# Mutating a minibinder against thiamine-phosphate synthase

The target is thiamine-phosphate synthase from Pseudomonas syringae pv. tomato.

Target sequence: MKLRGLYAITDSQLLTGKFLSYVEAALDGGVTLLQYRDKTGDDSRRLREATELLKLCERYKTRLIINDDAELAARLGVGVHLGQTDGSLPDARALLGHKAIVGATCHGQLELAEQAKADGATYVAFGRFFNSQTKPGAPAVPLDLIAQVRARVHLPIAVIGGITLENAPQLVEHGADLLAVVHGLFGAETPQEVTRRAKAFMALL

Starting binder: MLNLSSSESAALLRRLDELRDEFNEIYKKIIRAFVENNDFSEPGSPPERVLRALFALQGAFHDAFMAARRAVQ

A model of the two together, with the target as the first chain:
């Protein structure tokens, strides 16, 4: 399977009061992967939101990815994205089986991506590339890392961190396969603008 | 633990992995159909209770699968 496209990531605060309408608008724009990212810990809300997202993703033929929680991913029969402290990637692969999408956060380190490939990841993720909140002395991930990873790891490459329509072309030019976007997509003022942004991101890929 | 030859262990591990994959495919179809045809907006509703029972089935299967796999290794 070729993983290439817009990778939309939800944010509970940003989507307060507009969760399903904004997500559906994004999916209507042709999003390839949707990550459900919930940091609230509210079990009832999480169950309602994840089941509604599963319905929407099935309708729009978008792949749903659960952030952090391999057990919830297994319960819903979908993929998972794991950070470096989110448990064992080999255990998630064994739980989910060989067909499931299993993504791995690799920050800015090629060796983390090499380890993630050995552990059974489907894609590797790097960031943050652009961040207006970057502290002095904390360098952004260099763009040429993308080409280095492509040459060594041979997995789909997701990029994240301050991505907008203005800066995304250079990530694609350097070899990114998946543009992982939160605010650059869902920070729009209307659902129609979310759809427009999703289509514009997809046109870059 | 099971006193198996390395070829016997390899064969059982392959069979166990096939069983896990088949369970996952059947379970996925059930979950997708159930979620499509029900509403989970109300906490504690009958559909939510059935959904959580399906989650328990999945969890029990995979716990047993991992234990069996370790015993064979």
């Amino acid at each position: 399977m070729k993983l290439r496209g817009l990778y939309a990531i939800t944010d509970s605060q940003l989507l307060t009061g507009k969760f399903l309408s904004y997500v559906e608008a994004a999916l209507d724009g042709g999003v390839t992967l949707l990550q459900y990212r919930d940091k609230t810990g509210d079990d009832s809300r999480r169950l309602r939101e994840a089941t509604e997202l599963l319905k929407l993703c099935e309708r729009y033929k978008t792949r749903l990815i659960i952030n952090d929680d391999a057990e919830l991913a297994a319960r819903l029969g979908v993929g998972v994205h794991l950070g470096q402290t989110d448990g064992s990637l080999p255990d998630a692969r064994a739980l989910l089986g060989h067909k499931a999408i299993v993504g791995a956060t690799c920050h800015g380190q090629l060796e983390l991506a090499e380890q993630a490939k050995a552990d059974g990841a489907t894609y590797v993720a790097f960031g943050r590339f652009f961040n207006s909140q970057t502290k002095p002395g904390a360098p952004a991930v260099p763009l040429d890392l993308i080409a280095q990873v492509r040459a060594r790891v041979h997995l789909p490459i997701a990029v994240i961190g301050g991505i907008t329509l203005e800066n995304a072309p250079q990530l694609v030019e350097h070899g990114a396969d998946l543009l992982a976007v939160v605010h650059g997509l869902f920070g729009a003022e209307t659902p129609q603008e979310v759809t427009r942004r999703a289509k514009a991101f997809m046109a870059l890929l | 633990m099971l006193n198996l030859s390395s070829s016997e262990s390899a064969a059982l591990l392959r069979r166990l992995d096939e069983l896990r994959d088949e369970f996952n495919e059947i379970y996925k179809k059930i979950i997708r159909a159930f979620v499509e045809n029900n509403d989970f907006s109300e906490p504690g509703s009958p559909p939510e209770r059935v959904l959580r029972a399906l989650f328990a089935l999945q969890g029990a299967f995979h716990d047993a699968f991992m234990a069996a796999r370790r015993a064979v290794q």

Every structure and binding effect here is predicted by computer rather than measured.

## Round 1: S7->E + K28->R + I31->V + P47->A

Q: Binder I31 rests on target L76 and K28 grazes target G77, while S7 and P47 make no lasting contact. Are these mutations deleterious to binding?

A: No, they are predicted to be advantageous, and this variant becomes the parent for the next round. R28 settles against target G77, while V31 only brushes target R75 and L76. No mutation can be credited alone.

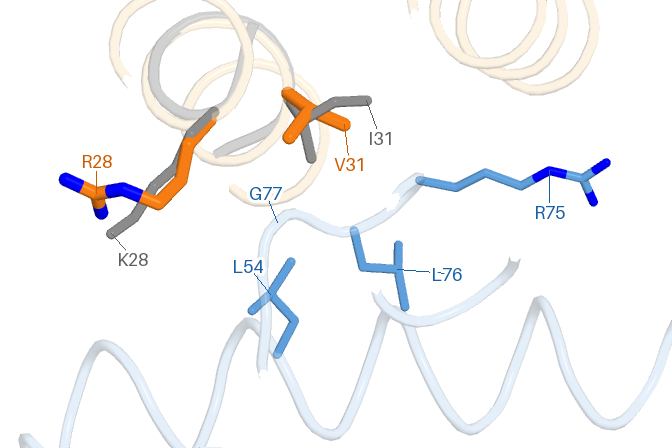
I31->V and K28->R near target L76 and G77, with old side chains gray, new ones orange and target residues blue. Only one of the repeated predictions is pictured each time, with dashes for its possible hydrogen bonds; some don't hold up in repeat predictions, and the text doesn't count them.

## Round 2: N24->E + R28->A + R32->L + F34->L

Q: Binder N24 hydrogen-bonds to the target's L96 backbone, R28 meets its G77, and R32 salt-bridges its E58 and bonds to its G77 backbone. F34 has no steady partner. Do these mutations make the binder stick better?

A: No, predicted binding worsens. L32 lies against target L54 and E58, but the salt bridge and both hydrogen bonds disappear, which may explain the loss.

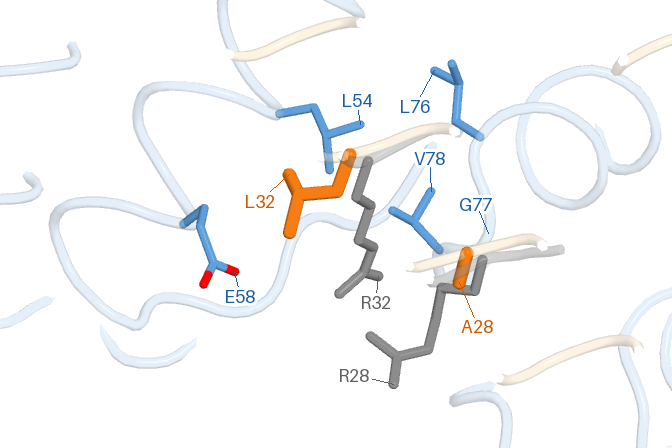
R32->L and R28->A near target L54, E58 and G77.

## Round 3: Y27->T + V35->Y + D39->R + Q58->I

Q: Binder Y27 bonds to the target's R75 backbone, V35 nestles among its T51, L54 and K55, D39 lies near its E52, and Q58 touches its A74. Is this variant worse than the parent?

A: Yes, it is predicted to be far worse. The binder shifts, T27 loses contact, Y35 keeps only target T51, and R39 faces the like charge of target K55. Lost anchoring and crowding probably combine.

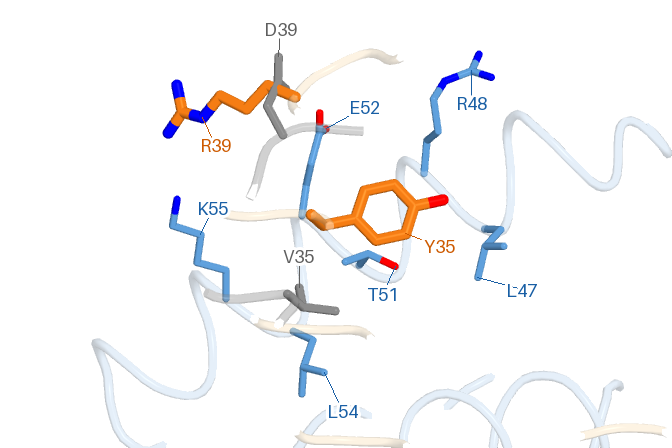
V35->Y and D39->R near target T51, E52 and K55.

## Round 4: Q58->W

Q: Binder Q58, in helix 2, touches target A74. Does a tryptophan variant bind more tightly or more loosely?

A: Far more loosely, by prediction. W58 reaches target A74, R75 and L95, but binder R20 and N24 lose their bonds to the target backbone. The bulky ring may lever helix 1 out of place.

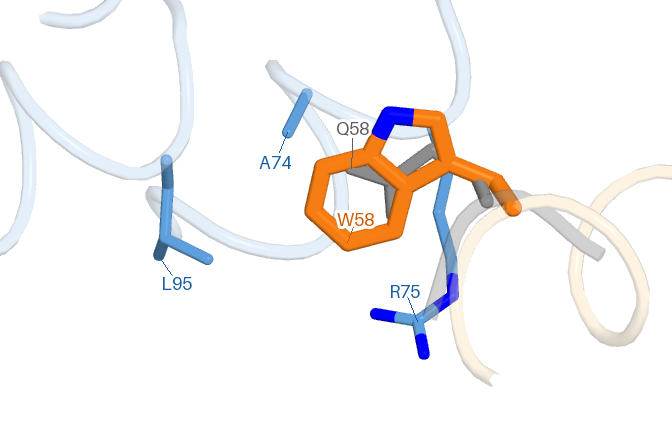
Q58->W beside target A74, R75 and L95.

## Round 5: N24->Y + E36->Q + S41->E + R52->W

Q: Binder N24 bonds to the target's L96 backbone, while E36, S41 and R52 graze its K55, R48 and L47, respectively. Is this set deleterious?

A: Yes, it is predicted to be. Y24 bonds to the target's L95 backbone instead, and W52 covers target L47 as binder E48 leaves it. These exchanges reveal no clear culprit.

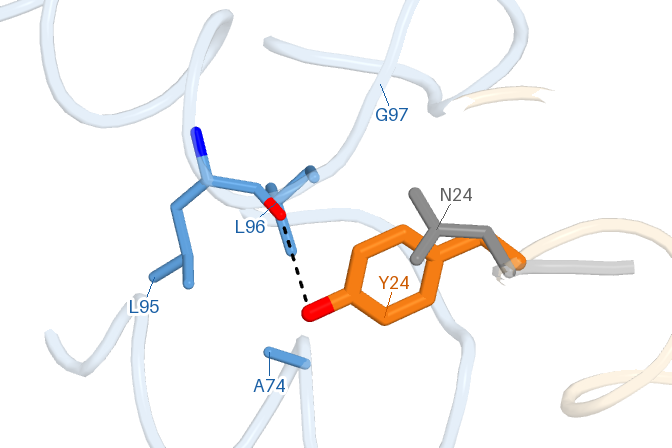
N24->Y near target L95 and L96.

## Round 6: S6->P + S9->R + D63->R + F65->Y

Q: Of these binder residues, only F65 reaches the target, skimming A94. Do the mutations improve binding?

A: No, predicted binding stays roughly where it was, and the parent is kept. Y65 still skims target A94 and the others remain unengaged, so these positions seem peripheral.

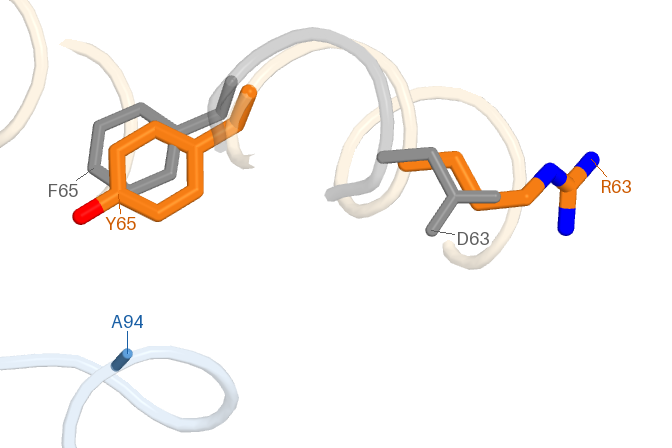
F65->Y and D63->R, with target A94.

## Round 7: V35->S

Q: Binder V35 sits against target T51, L54 and K55. Is the serine variant worse at binding?

A: Yes, far worse in the prediction. S35 hardly reaches those residues, and binder N38 loses its backbone bond to target K55. A small polar side chain probably cannot replace valine's nonpolar packing.

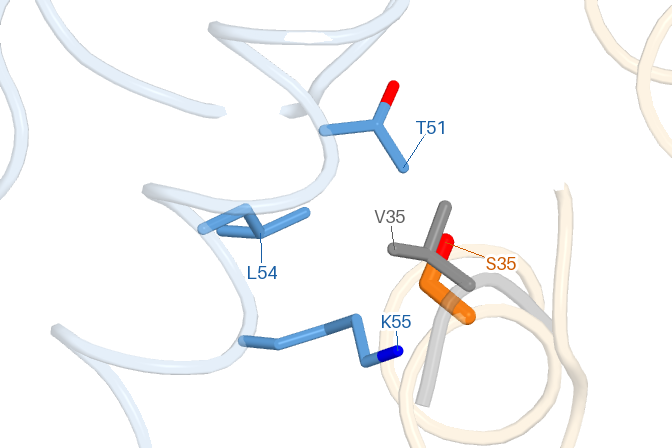
V35->S beside target T51, L54 and K55.

## Round 8: R28->S

Q: Binder R28 lies against target G77. Does serine make binding tighter or looser?

A: Slightly tighter, as modelled, and this becomes the parent. S28 only brushes target G77, so a long side chain appears unnecessary, though the contacts do not explain the gain.

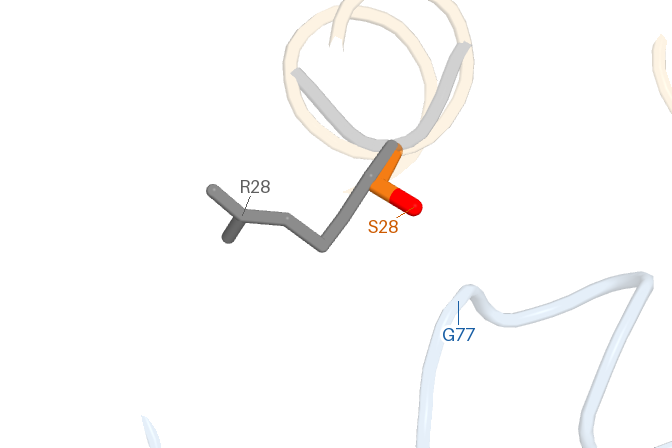
R28->S beside target G77.

## Round 9: E36->W

Q: Binder E36 grazes target K55. Is tryptophan here deleterious?

A: No, it is predicted to be neutral and is not kept. W36 spreads over target K55, E58 and R59, but binder D21 loses a hydrogen bond to target H98, perhaps cancelling any benefit.

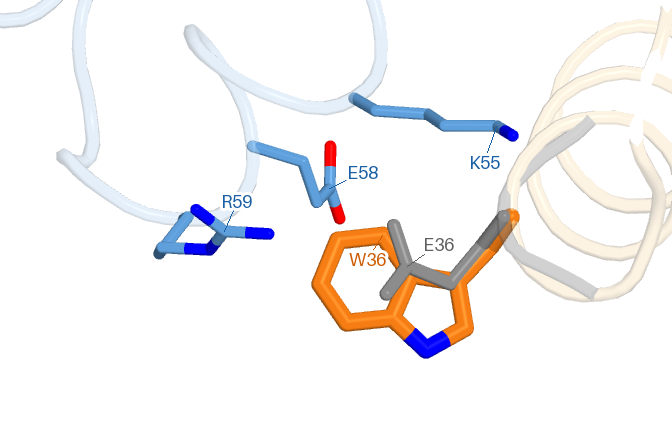
E36->W near target K55, E58 and R59.

## Round 10: S28->R + R32->A + F65->Y

Q: Binder R32 engages target L54, E58 and G77, while S28 and F65 skim target G77 and A94. Does this variant stick better?

A: No, computed binding is worse. A32 touches target E58 without a salt bridge, R28 leans on target G77, and binder D21 lets go of target H98. The lost polar contacts may together be responsible.

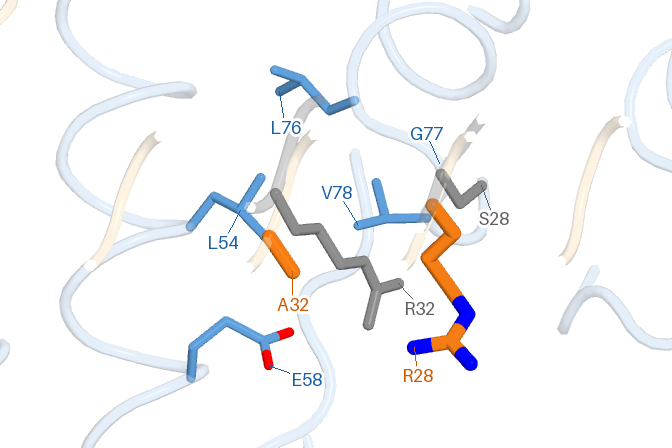
R32->A and S28->R near target E58 and G77.

## Round 11: N24->M + S28->R + E36->A

Q: Binder N24 bonds to the target backbone at L95 and L96; S28 and E36 brush target G77 and K55. Is this variant worse than the parent?

A: No, it is predicted to be equivalent, and the parent stays. M24 rests on target L96, so nonpolar packing may compensate for the lost hydrogen bonding.

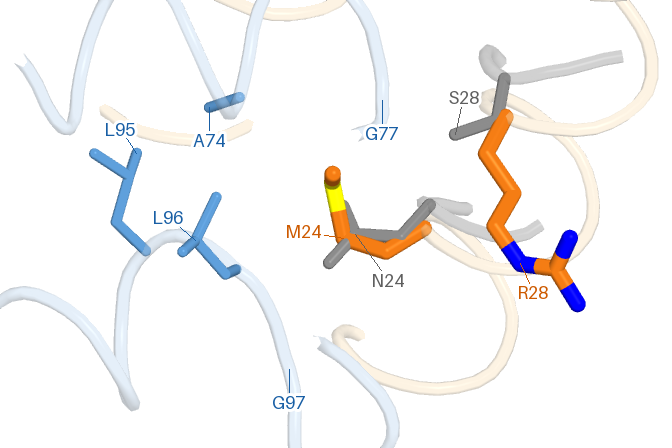
N24->M and S28->R near target L96 and G77.

## Round 12: N24->M + S28->R + F65->Y

Q: Binder N24 and S28 change as before, now alongside F65, which skims target A94. Is binding tighter or looser than the parent's?

A: Looser, the prediction says. M24 now only grazes target A74, L95 and L96. Keeping binder E36 or adding Y65 could explain the difference from round 11.

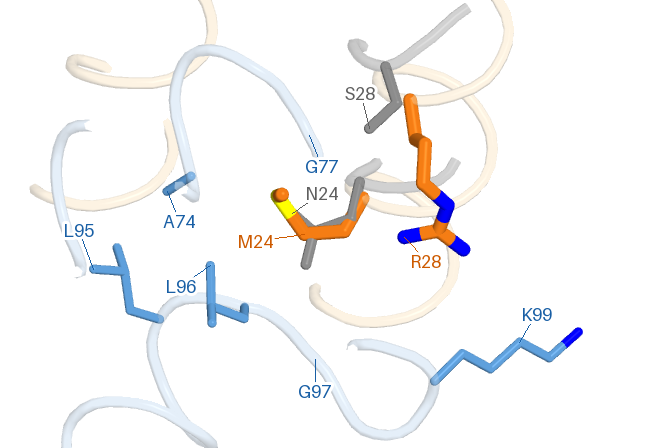
N24->M and S28->R with target A74, G77, L95 and L96.

## Round 13: N24->M + E25->D + R32->A + R52->F

Q: Binder N24 bonds to the target backbone, E25 grazes target K99, and R32 and R52 salt-bridge target E58 and D43. Is replacing them deleterious?

A: No, it is predicted to be slightly advantageous, and all four carry forward. D25 salt-bridges target K99, while M24 and F52 cover target L96 and L47. Pairing nonpolar side chains with leucines, plus the new charge pair, plausibly outweighs the lost bonds.

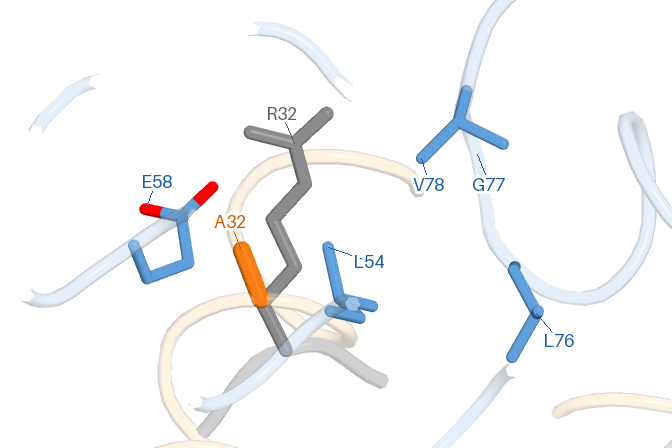
R32->A near target L54, E58 and G77.

## Round 14: R20->I

Q: Binder R20 bonds to the target's A94 backbone and lies along its G97. Does isoleucine help the binder stick?

A: No, predicted binding is far worse. I20 makes only glancing contact, binder M24 leaves target L96, and D25 loses its salt bridge. Arginine's reach and hydrogen-bond donors probably secure this end of the interface.

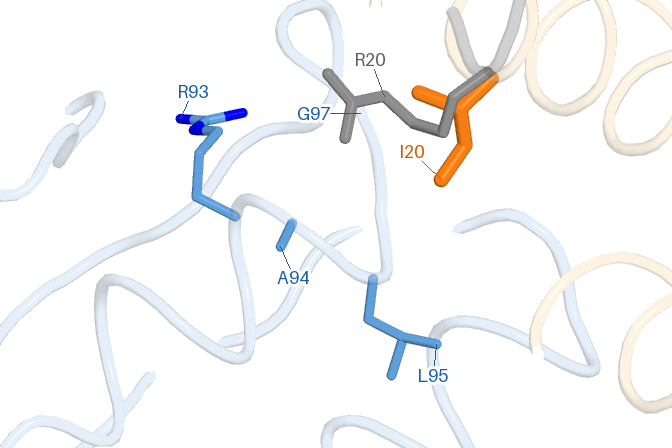
R20->I near target A94, L95 and G97.

## Round 15: D21->F + A32->H + N38->Q + H62->M

Q: Binder D21 hydrogen-bonds to target H98, and the N38 backbone to target K55; A32 and H62 touch target E58 and L95. Is this variant worse?

A: Yes, far worse as computed, although H32 gains hydrogen bonds to target E58, L76 and G77. Q38 and M62 preserve the old contacts. F21 cannot bond to target H98 as aspartate does, a plausible but unisolated cause.

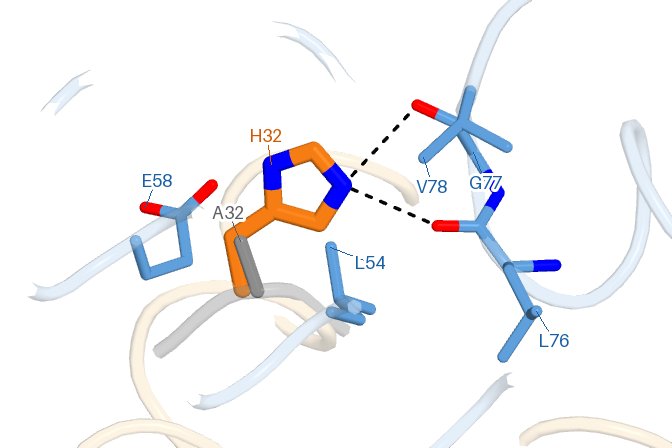
A32->H near target E58, L76 and G77.

## Round 16: Y27->F + V35->W + E36->W + Q58->M

Q: Binder Y27 bonds to the target's R75 backbone, V35 fits against its T51, L54 and K55, and E36 and Q58 touch its E58 and A74. Does this variant bind more tightly or more loosely?

A: Far more loosely, by prediction, and the binder cannot be placed reliably. Losing the tyrosine hydroxyl and overfilling the valine site are possible reasons.

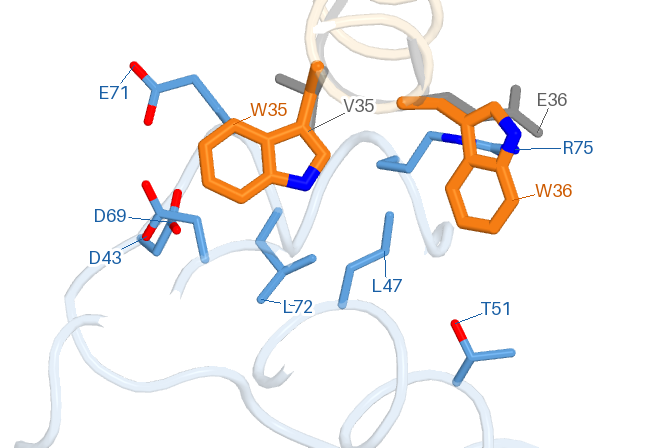
V35->W and E36->W, with the old binder laid onto the new pose, near target L47, T51 and R75.

## Round 17: E36->A + L57->I + F65->Y

Q: Binder E36 presses against the like-charged target E58, L57 has no steady partner, and F65 skims target A94. Are these mutations deleterious?

A: No, they are predicted to be slightly advantageous and are kept. A36 only brushes target K55 and E58, while I57 and Y65 add no contacts. Relief of charge repulsion may contribute, though it is not tested alone.

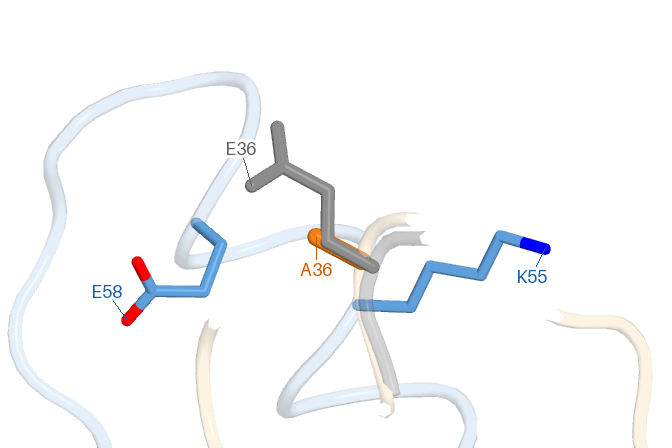
E36->A beside target K55 and E58.

## What the target wants

The best design combines rounds 1, 8, 13 and 17 and is predicted to bind far better than the start, with a confidently modelled interface.

Final binder: MLNLSSEESAALLRRLDELRDEFMDIYSKIVAAFVANNDFSEPGSPAERVLFALFAIQGAFHDAYMAARRAVQ

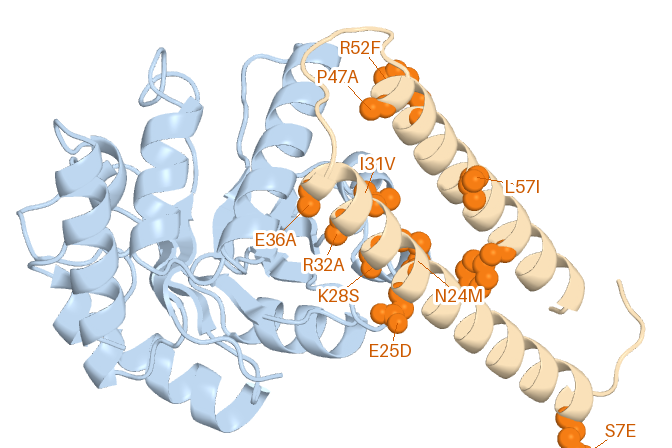
The final complex, with the target pale blue, the binder pale orange and side chains that differ from the start as orange spheres.

The predictions most clearly favor three binder residues, each tested by a single mutation: R20, bonding to the target's A94 backbone; compact, nonpolar V35, against its T51, L54 and K55; and Q58 rather than a bulky ring beside its A74.

Combined mutations give weaker support to binder D21 and D25 facing target H98 and K99, Y27 bonding to the target's R75 backbone, and nonpolar M24 and F52 on target L96 and L47. Binder F40 and F55 supply further packing but are never varied. Small side chains suffice at binder positions 28, 32 and 36, although alanine at 32 depends on the accompanying mutations.

The predictions disfavor isoleucine at binder position 20, serine and probably large aromatics at 35, and added bulk that gains local contact at the expense of hydrogen bonds to the target's A94 to H98 stretch.